# Shaping a nanobody against MraZ

The target is the transcriptional regulator MraZ from *Burkholderia orbicola*: MFQGASALTLDAKGRMSVPSRYREALQGQAEGRVTVTKHPDGCLLLFPRPEWEVFRAKIAALPMDAHWWRRIFLGNAMDVDLDSAGRILVSPELRMAAGLEKEVMLLGMGSHFELWDSQTYNAKEQAAMAQGMPDALKNFTF

The starting nanobody, numbered sequentially: QVQLVESGGGLVQAGGSLRLSCAASGFTFSLFIMNWFRRAPGKEREFVAAILWSVGNTFYTDSVQGRFTISRDHAKNTVSLQMNSLRPEDTAVYYCAALDLFALDDGTYWGQGTRVTVSA

In silico complex, binder last:
Amino acid sequence: MFQGASALTLDAKGRMSVPSRYREALQGQAEGRVTVTKHPDGCLLLFPRPEWEVFRAKIAALPMDAHWWRRIFLGNAMDVDLDSAGRILVSPELRMAAGLEKEVMLLGMGSHFELWDSQTYNAKEQAAMAQGMPDALKNFTF
Amino acid sequence: QVQLVESGGGLVQAGGSLRLSCAASGFTFSLFIMNWFRRAPGKEREFVAAILWSVGNTFYTDSVQGRFTISRDHAKNTVSLQMNSLRPEDTAVYYCAALDLFALDDGTYWGQGTRVTVSA
């Protein structure tokens, strides 16, 4: 289970060092194999390969003519592996699609990760906080 | 836990219109596809329409294209299906369904359904 935010940088080739706390889990759960694809919200999704296969099966099994969803998730998917230095390579196409500059934010999302441009993430986080509490949380009391 | 409650079903004459509504609660963290399915008597449940909750892209089965419109309202946590030019073949129980693409299980949540009957 992956959780927490990590501020990272991409090198000139588009590689990022996966935080060491995640490398052991990725090696143990997925033999260092990762799949990267687009997220409709403007970040990238990073899956350990076994979790990618679950997600891919859901996309393939969608009960509708889901050509758009197959294009977004499957058509942009790239299989990558951790290298010997614990880095993964994000292709130029995927970096462009997510607007990734040098500074990025990697979010652990339970079974997968989101990879955001740091400036974009900070802007969206501030905008979301300004929207106020969702209705379900307004009924929560201490 | 996600709970879905449909409303708006009823009896209508062919050529008429109905608007179905689906109220969602417990909806919290994931990329959801909100759906309408229907089950006609003696048939298997079939896909009708879908909308991606966050971005609003829509999809329809061929037989309803141009007649049905799916929409969502983030403030009310509702999904609606406007059904125009109804035909007797549209007679079915209509189900709202939420699909959580990131759930560790199958990630599908179903409402109880609302009956639509289209008379000739």

All structures and outcomes here are computed predictions, not measurements.

## The three binding loops

There is reason to expect that the first variant, I33F/L52F/F102R, makes binding to MraZ weaker. It adds aromatic rings to CDR1 and CDR2 and a positive charge to CDR3. Neither it nor the starting design can be placed reliably on the target, so contacts cannot explain the result. The starting design stays.

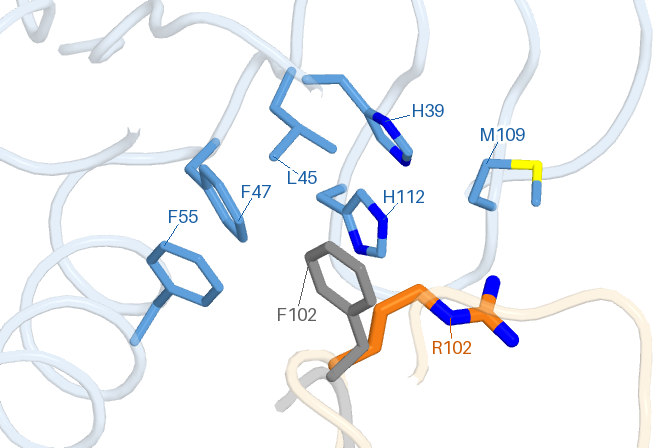
F102R, with the old side chain gray, the new one orange, and target residues including F47, F55 and H112 blue. Dashes in these pictures mark polar contacts in a single prediction; a bond that most other predictions lack is treated as absent in the text.

Next comes S54A, predicted to reduce binding. It removes a hydroxyl from CDR2, but the binding position is still too uncertain to say why that matters. Serine stays.

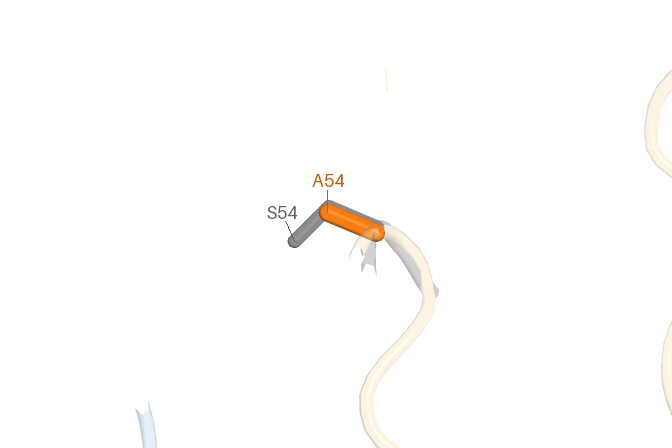
S54A, with the old binder laid onto the new pose and no target residue near enough to draw.

Relative to the starting design, V55A/F102L makes the predicted interaction far stronger, and it becomes the best design so far. The nanobody now has a defined site: its L102 nestles against target F47, F55 and H112, while its A55 grazes target P40. A flexible, nonpolar leucine plausibly suits that aromatic patch, though the two mutations share the credit.

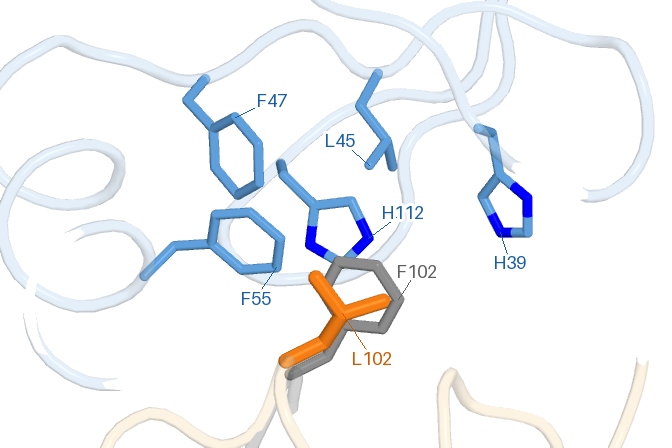
F102L among target H39, L45, F47, F55 and H112.

## CDR1 and CDR2 around target P40 and W69

Against MraZ, F29H/N57D makes for an essentially unchanged binder in the prediction. Binder position 29 has no lasting contact either way, while D57 leans on target W69, which asparagine only brushed. The nanobody shifts, gaining a hydrogen bond from its S30 to target D41 but losing contacts with target P63 and M64. These changes may cancel, and neither mutation is kept.

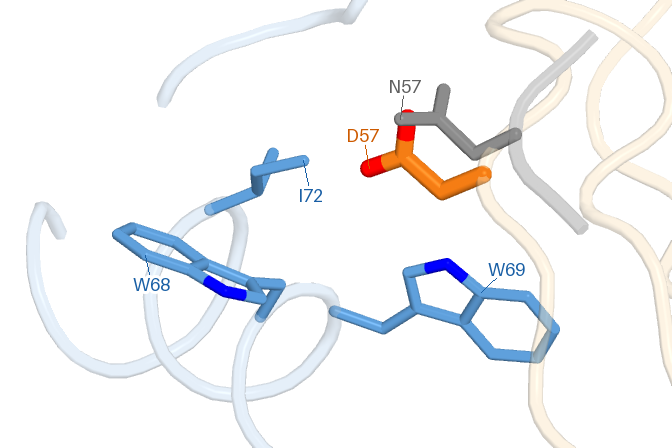
N57D beside target W68, W69 and I72.

A55I/N57D can be expected to leave binding about where it was. Isoleucine rests more fully against target P40 than alanine did, and D57 both touches and hydrogen-bonds to target W69. Meanwhile, target D41 trades its hydrogen bond with binder S54 for one with S30. The closer contacts bring no clear benefit, so the pair is dropped.

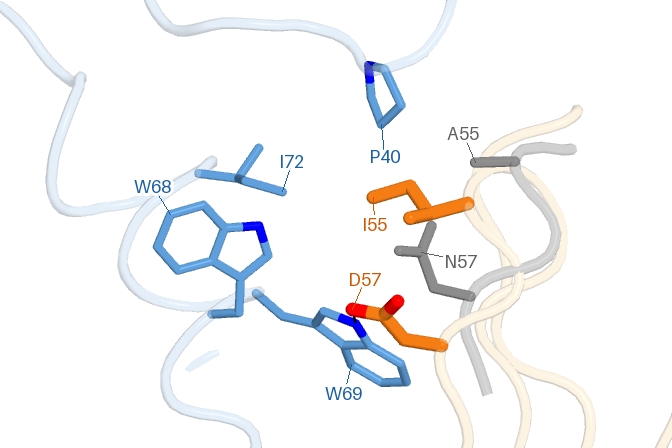
N57D and A55I with target P40, W68, W69 and I72.

For M34V/A55I, the predicted call is reduced binding. I55 again meets target P40, and binder position 34 makes no steady contact before or after. Elsewhere, binder L31 loses target F55, and binder F59 moves from target M64 to W68. This reshuffling points to no obvious cause, and the variant is set aside.

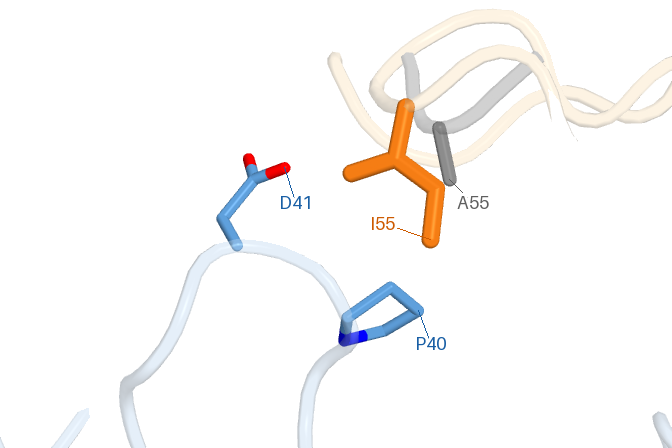
A55I near target P40 and D41.

Relative to the best design so far, F29H/F32Y/A55I makes the modelled interaction slightly stronger, and all three mutations carry forward. Only I55 steadily touches MraZ, adding nonpolar surface against target P40. Binder S30 gains the hydrogen bond to target D41, and binder L31 exchanges target F55 for L45. Since A55I has also appeared in neutral and weaker variants, the small gain cannot be assigned to it alone.

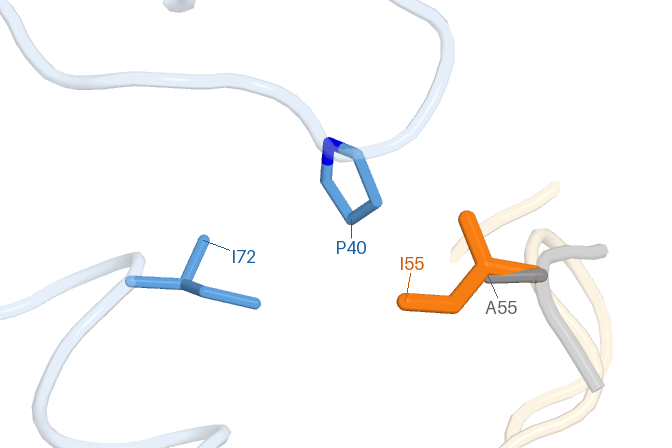
A55I with target P40 and I72.

N57D on its own makes for a binder of about the same predicted strength. Asparagine and aspartate are similar in shape and both lie against target W69, which suggests the charge matters little here. Binder S30 picks up target F140 and T141, while L31 loses target F73. N57 stays.

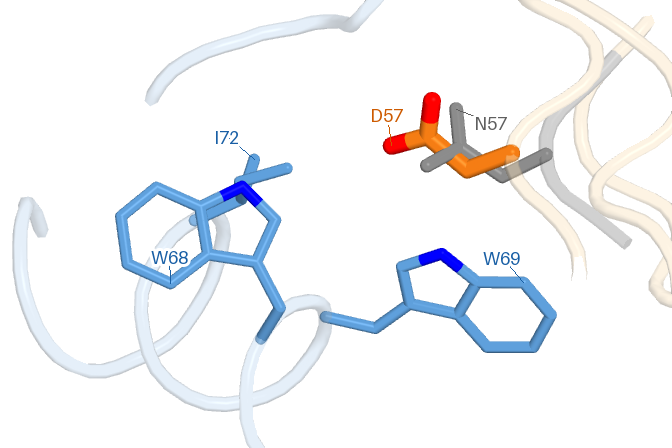
N57D next to target W68, W69 and I72.

## CDR1 and its neighbors

There is reason to expect that L31S makes binding far weaker. The binder's leucine was tucked among target H39, P40, L45 and F73, and with serine the nanobody no longer has a dependable placement. A small polar side chain probably cannot fill this largely nonpolar site. L31 is retained.

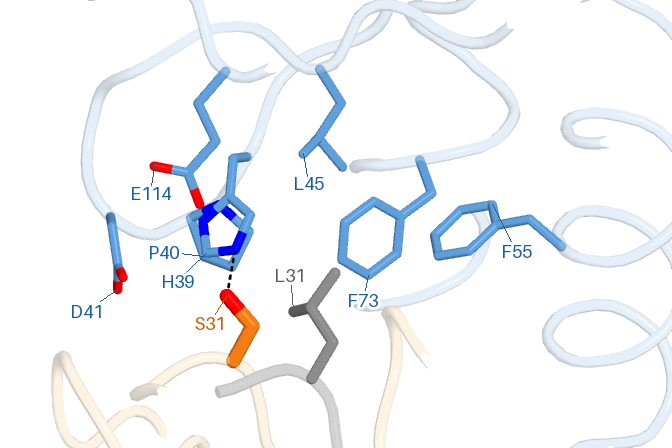
L31S amid target residues including H39, P40, L45 and F73.

Turning to S30N/I55F, the prediction is reduced binding. N30 keeps the hydrogen bond to target D41, and the new phenylalanine reaches target W69 as well as P40. However, the nanobody shifts, separating its L31 from target L45 and F73 and its I33 from target W69. The added bulk may displace more useful contacts, and neither mutation is kept.

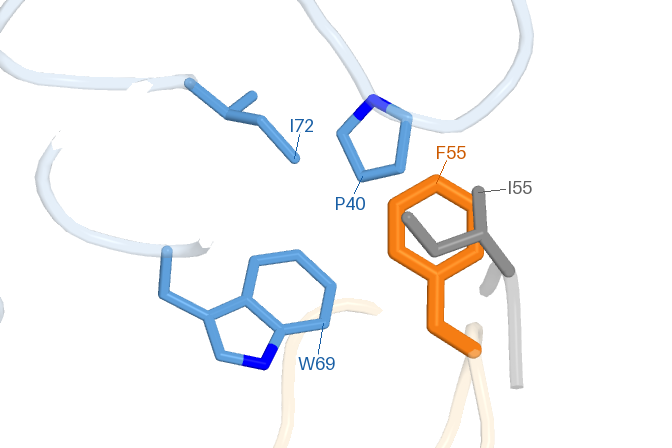
I55F alongside target P40, W69 and I72.

Against MraZ, L31F/N35I/L104F makes for a far worse predicted binder. Previously, L31 filled its nonpolar site, N35 skimmed target M64 and L104 lay against target E51. Now no convincing arrangement emerges. Crowding by either new ring is possible, but the three mutations cannot be separated, and all are discarded.

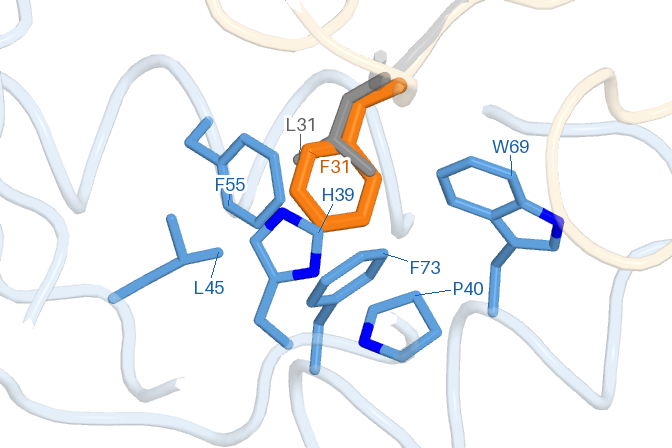
L31F surrounded by target H39, P40, L45, F55, W69 and F73.

M34V alone is expected to strengthen binding, and it joins the best design so far. Neither side chain steadily touches MraZ, so contacts do not explain the gain. This position usually points into a nanobody's core and may influence how CDR1 sits. Any such effect seems to depend on context, since M34V/A55I fared worse without H29 and Y32.

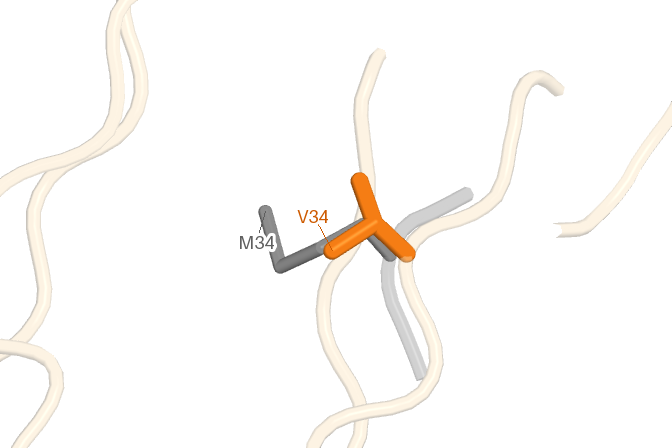
M34V, with no target residue close enough to draw.

For V34L, the predicted call is little change in binding. Leucine also stays off the interface, although binder N57 gains a contact with target W68. Either branched, nonpolar side chain appears acceptable in this background, and valine stays.

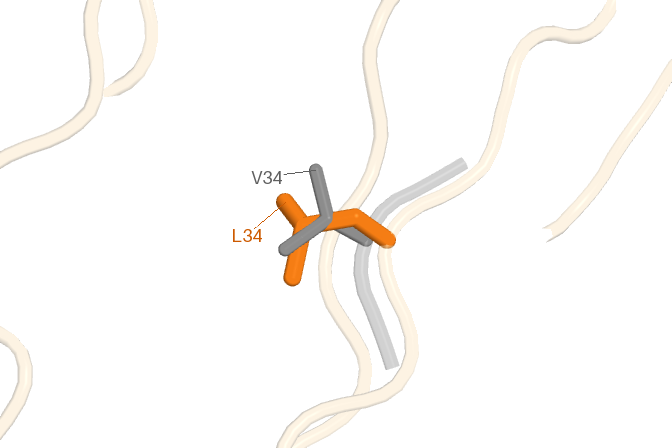
V34L, with no target residue within drawing distance.

## The CDR2 and CDR3 contacts

Relative to the best design so far, F59R/L99E makes the computed interaction weaker. Binder F59 lay across target D65, A66 and W69. Arginine forms a salt bridge with D65 and a hydrogen bond to its backbone, but gives up A66 and W69. E99, like the leucine before it, only grazes target K58 and L62. The polar bonds may not repay the lost aromatic packing, though either mutation could be responsible. Both are dropped.

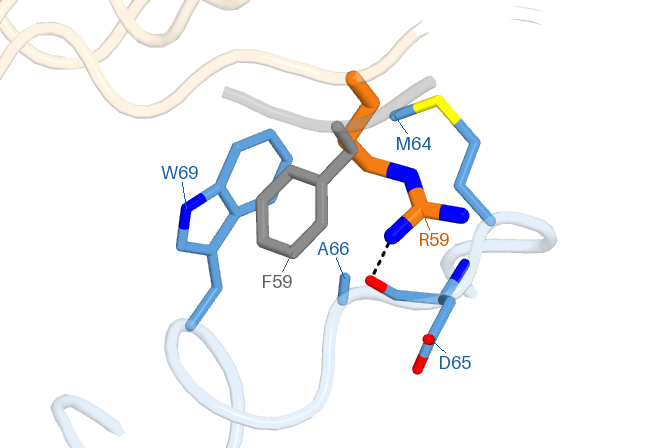
F59R with target M64, D65, A66 and W69.

Against MraZ, S54M makes for a far worse binder in the model and is not kept. Serine lightly touched target P40 and D41, whereas methionine brushes only D41. Nearby, binder N57 loses target W69 and binder F59 loses target D65. The longer side chain may unsettle CDR2. Because the smaller alanine also fared worse earlier, serine's hydroxyl may matter too.

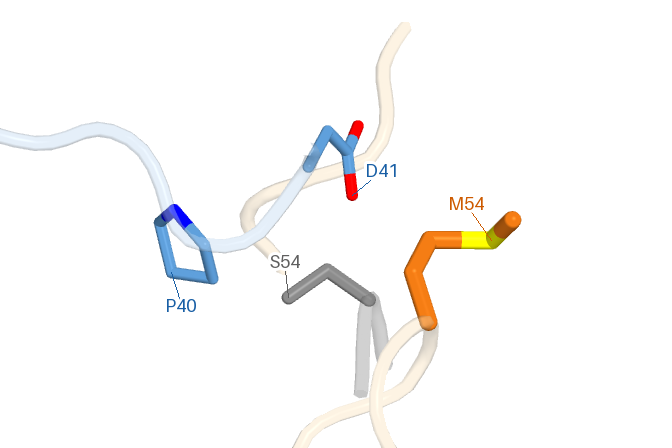
S54M beside target P40 and D41.

There is reason to expect that I55G/L102F makes binding far weaker. Glycine gives up most of the contact with target P40 and may loosen CDR2. F102 keeps leucine's partners and adds target L45, which binder L31 loses. The ring may be crowding its neighbor, but its effect is not isolated from the glycine's. Neither mutation is kept.

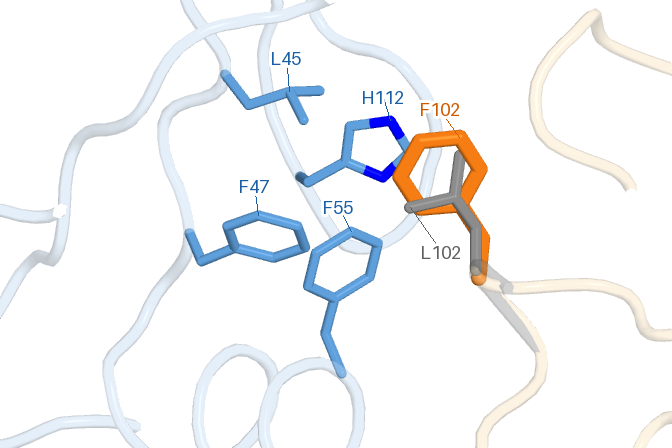
L102F among target L45, F47, F55 and H112.

## The whole interface

The best design overall carries F29H/F32Y/M34V/V55I/F102L: QVQLVESGGGLVQAGGSLRLSCAASGFTHSLYIVNWFRRAPGKEREFVAAILWSIGNTFYTDSVQGRFTISRDHAKNTVSLQMNSLRPEDTAVYYCAALDLLALDDGTYWGQGTRVTVSA

It is predicted to bind far better than the starting nanobody, with moderate confidence in the modelled interface.

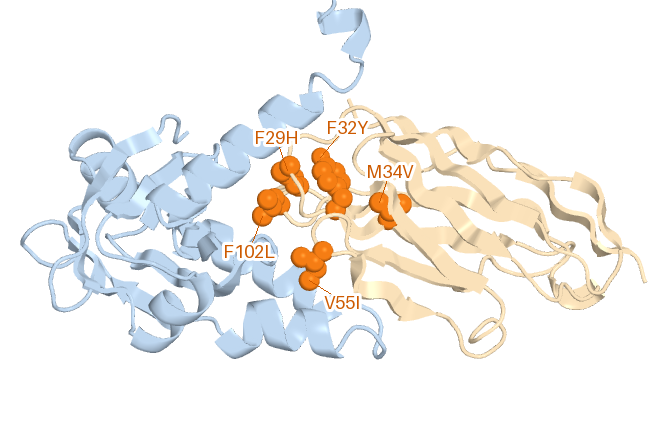
The final complex, with MraZ pale blue, the nanobody pale orange, and side chains that differ from the start as orange spheres.

The predictions favor well-fitted nonpolar side chains across all three loops. The clearest case is binder L31, against target H39, P40, L45 and F73. In CDR3, L102 meets target F47, F55 and H112, flanked by L101 on target F55 and I59 and by L104 on target E51 and S111. Binder I33, L52, N57 and the aromatic F59 gather around target W69, while I55 covers target P40.

Polar contacts complete the site: binder S30 hydrogen-bonds to target D41, and the backbone of binder D100, A103 and D105 holds target K58. In supporting roles, the predictions favor serine at binder position 54 and, with the final CDR1, valine or leucine at 34.

They argue most directly against serine at binder position 31 and methionine or alanine at 54. Phenylalanine at 31, 55, 102 or 104 and new charges at 59 or 99 also deserve caution, though that evidence comes from combined mutations. On this surface, an added contact seems worth little if it disturbs the packing around binder L31 or target W69.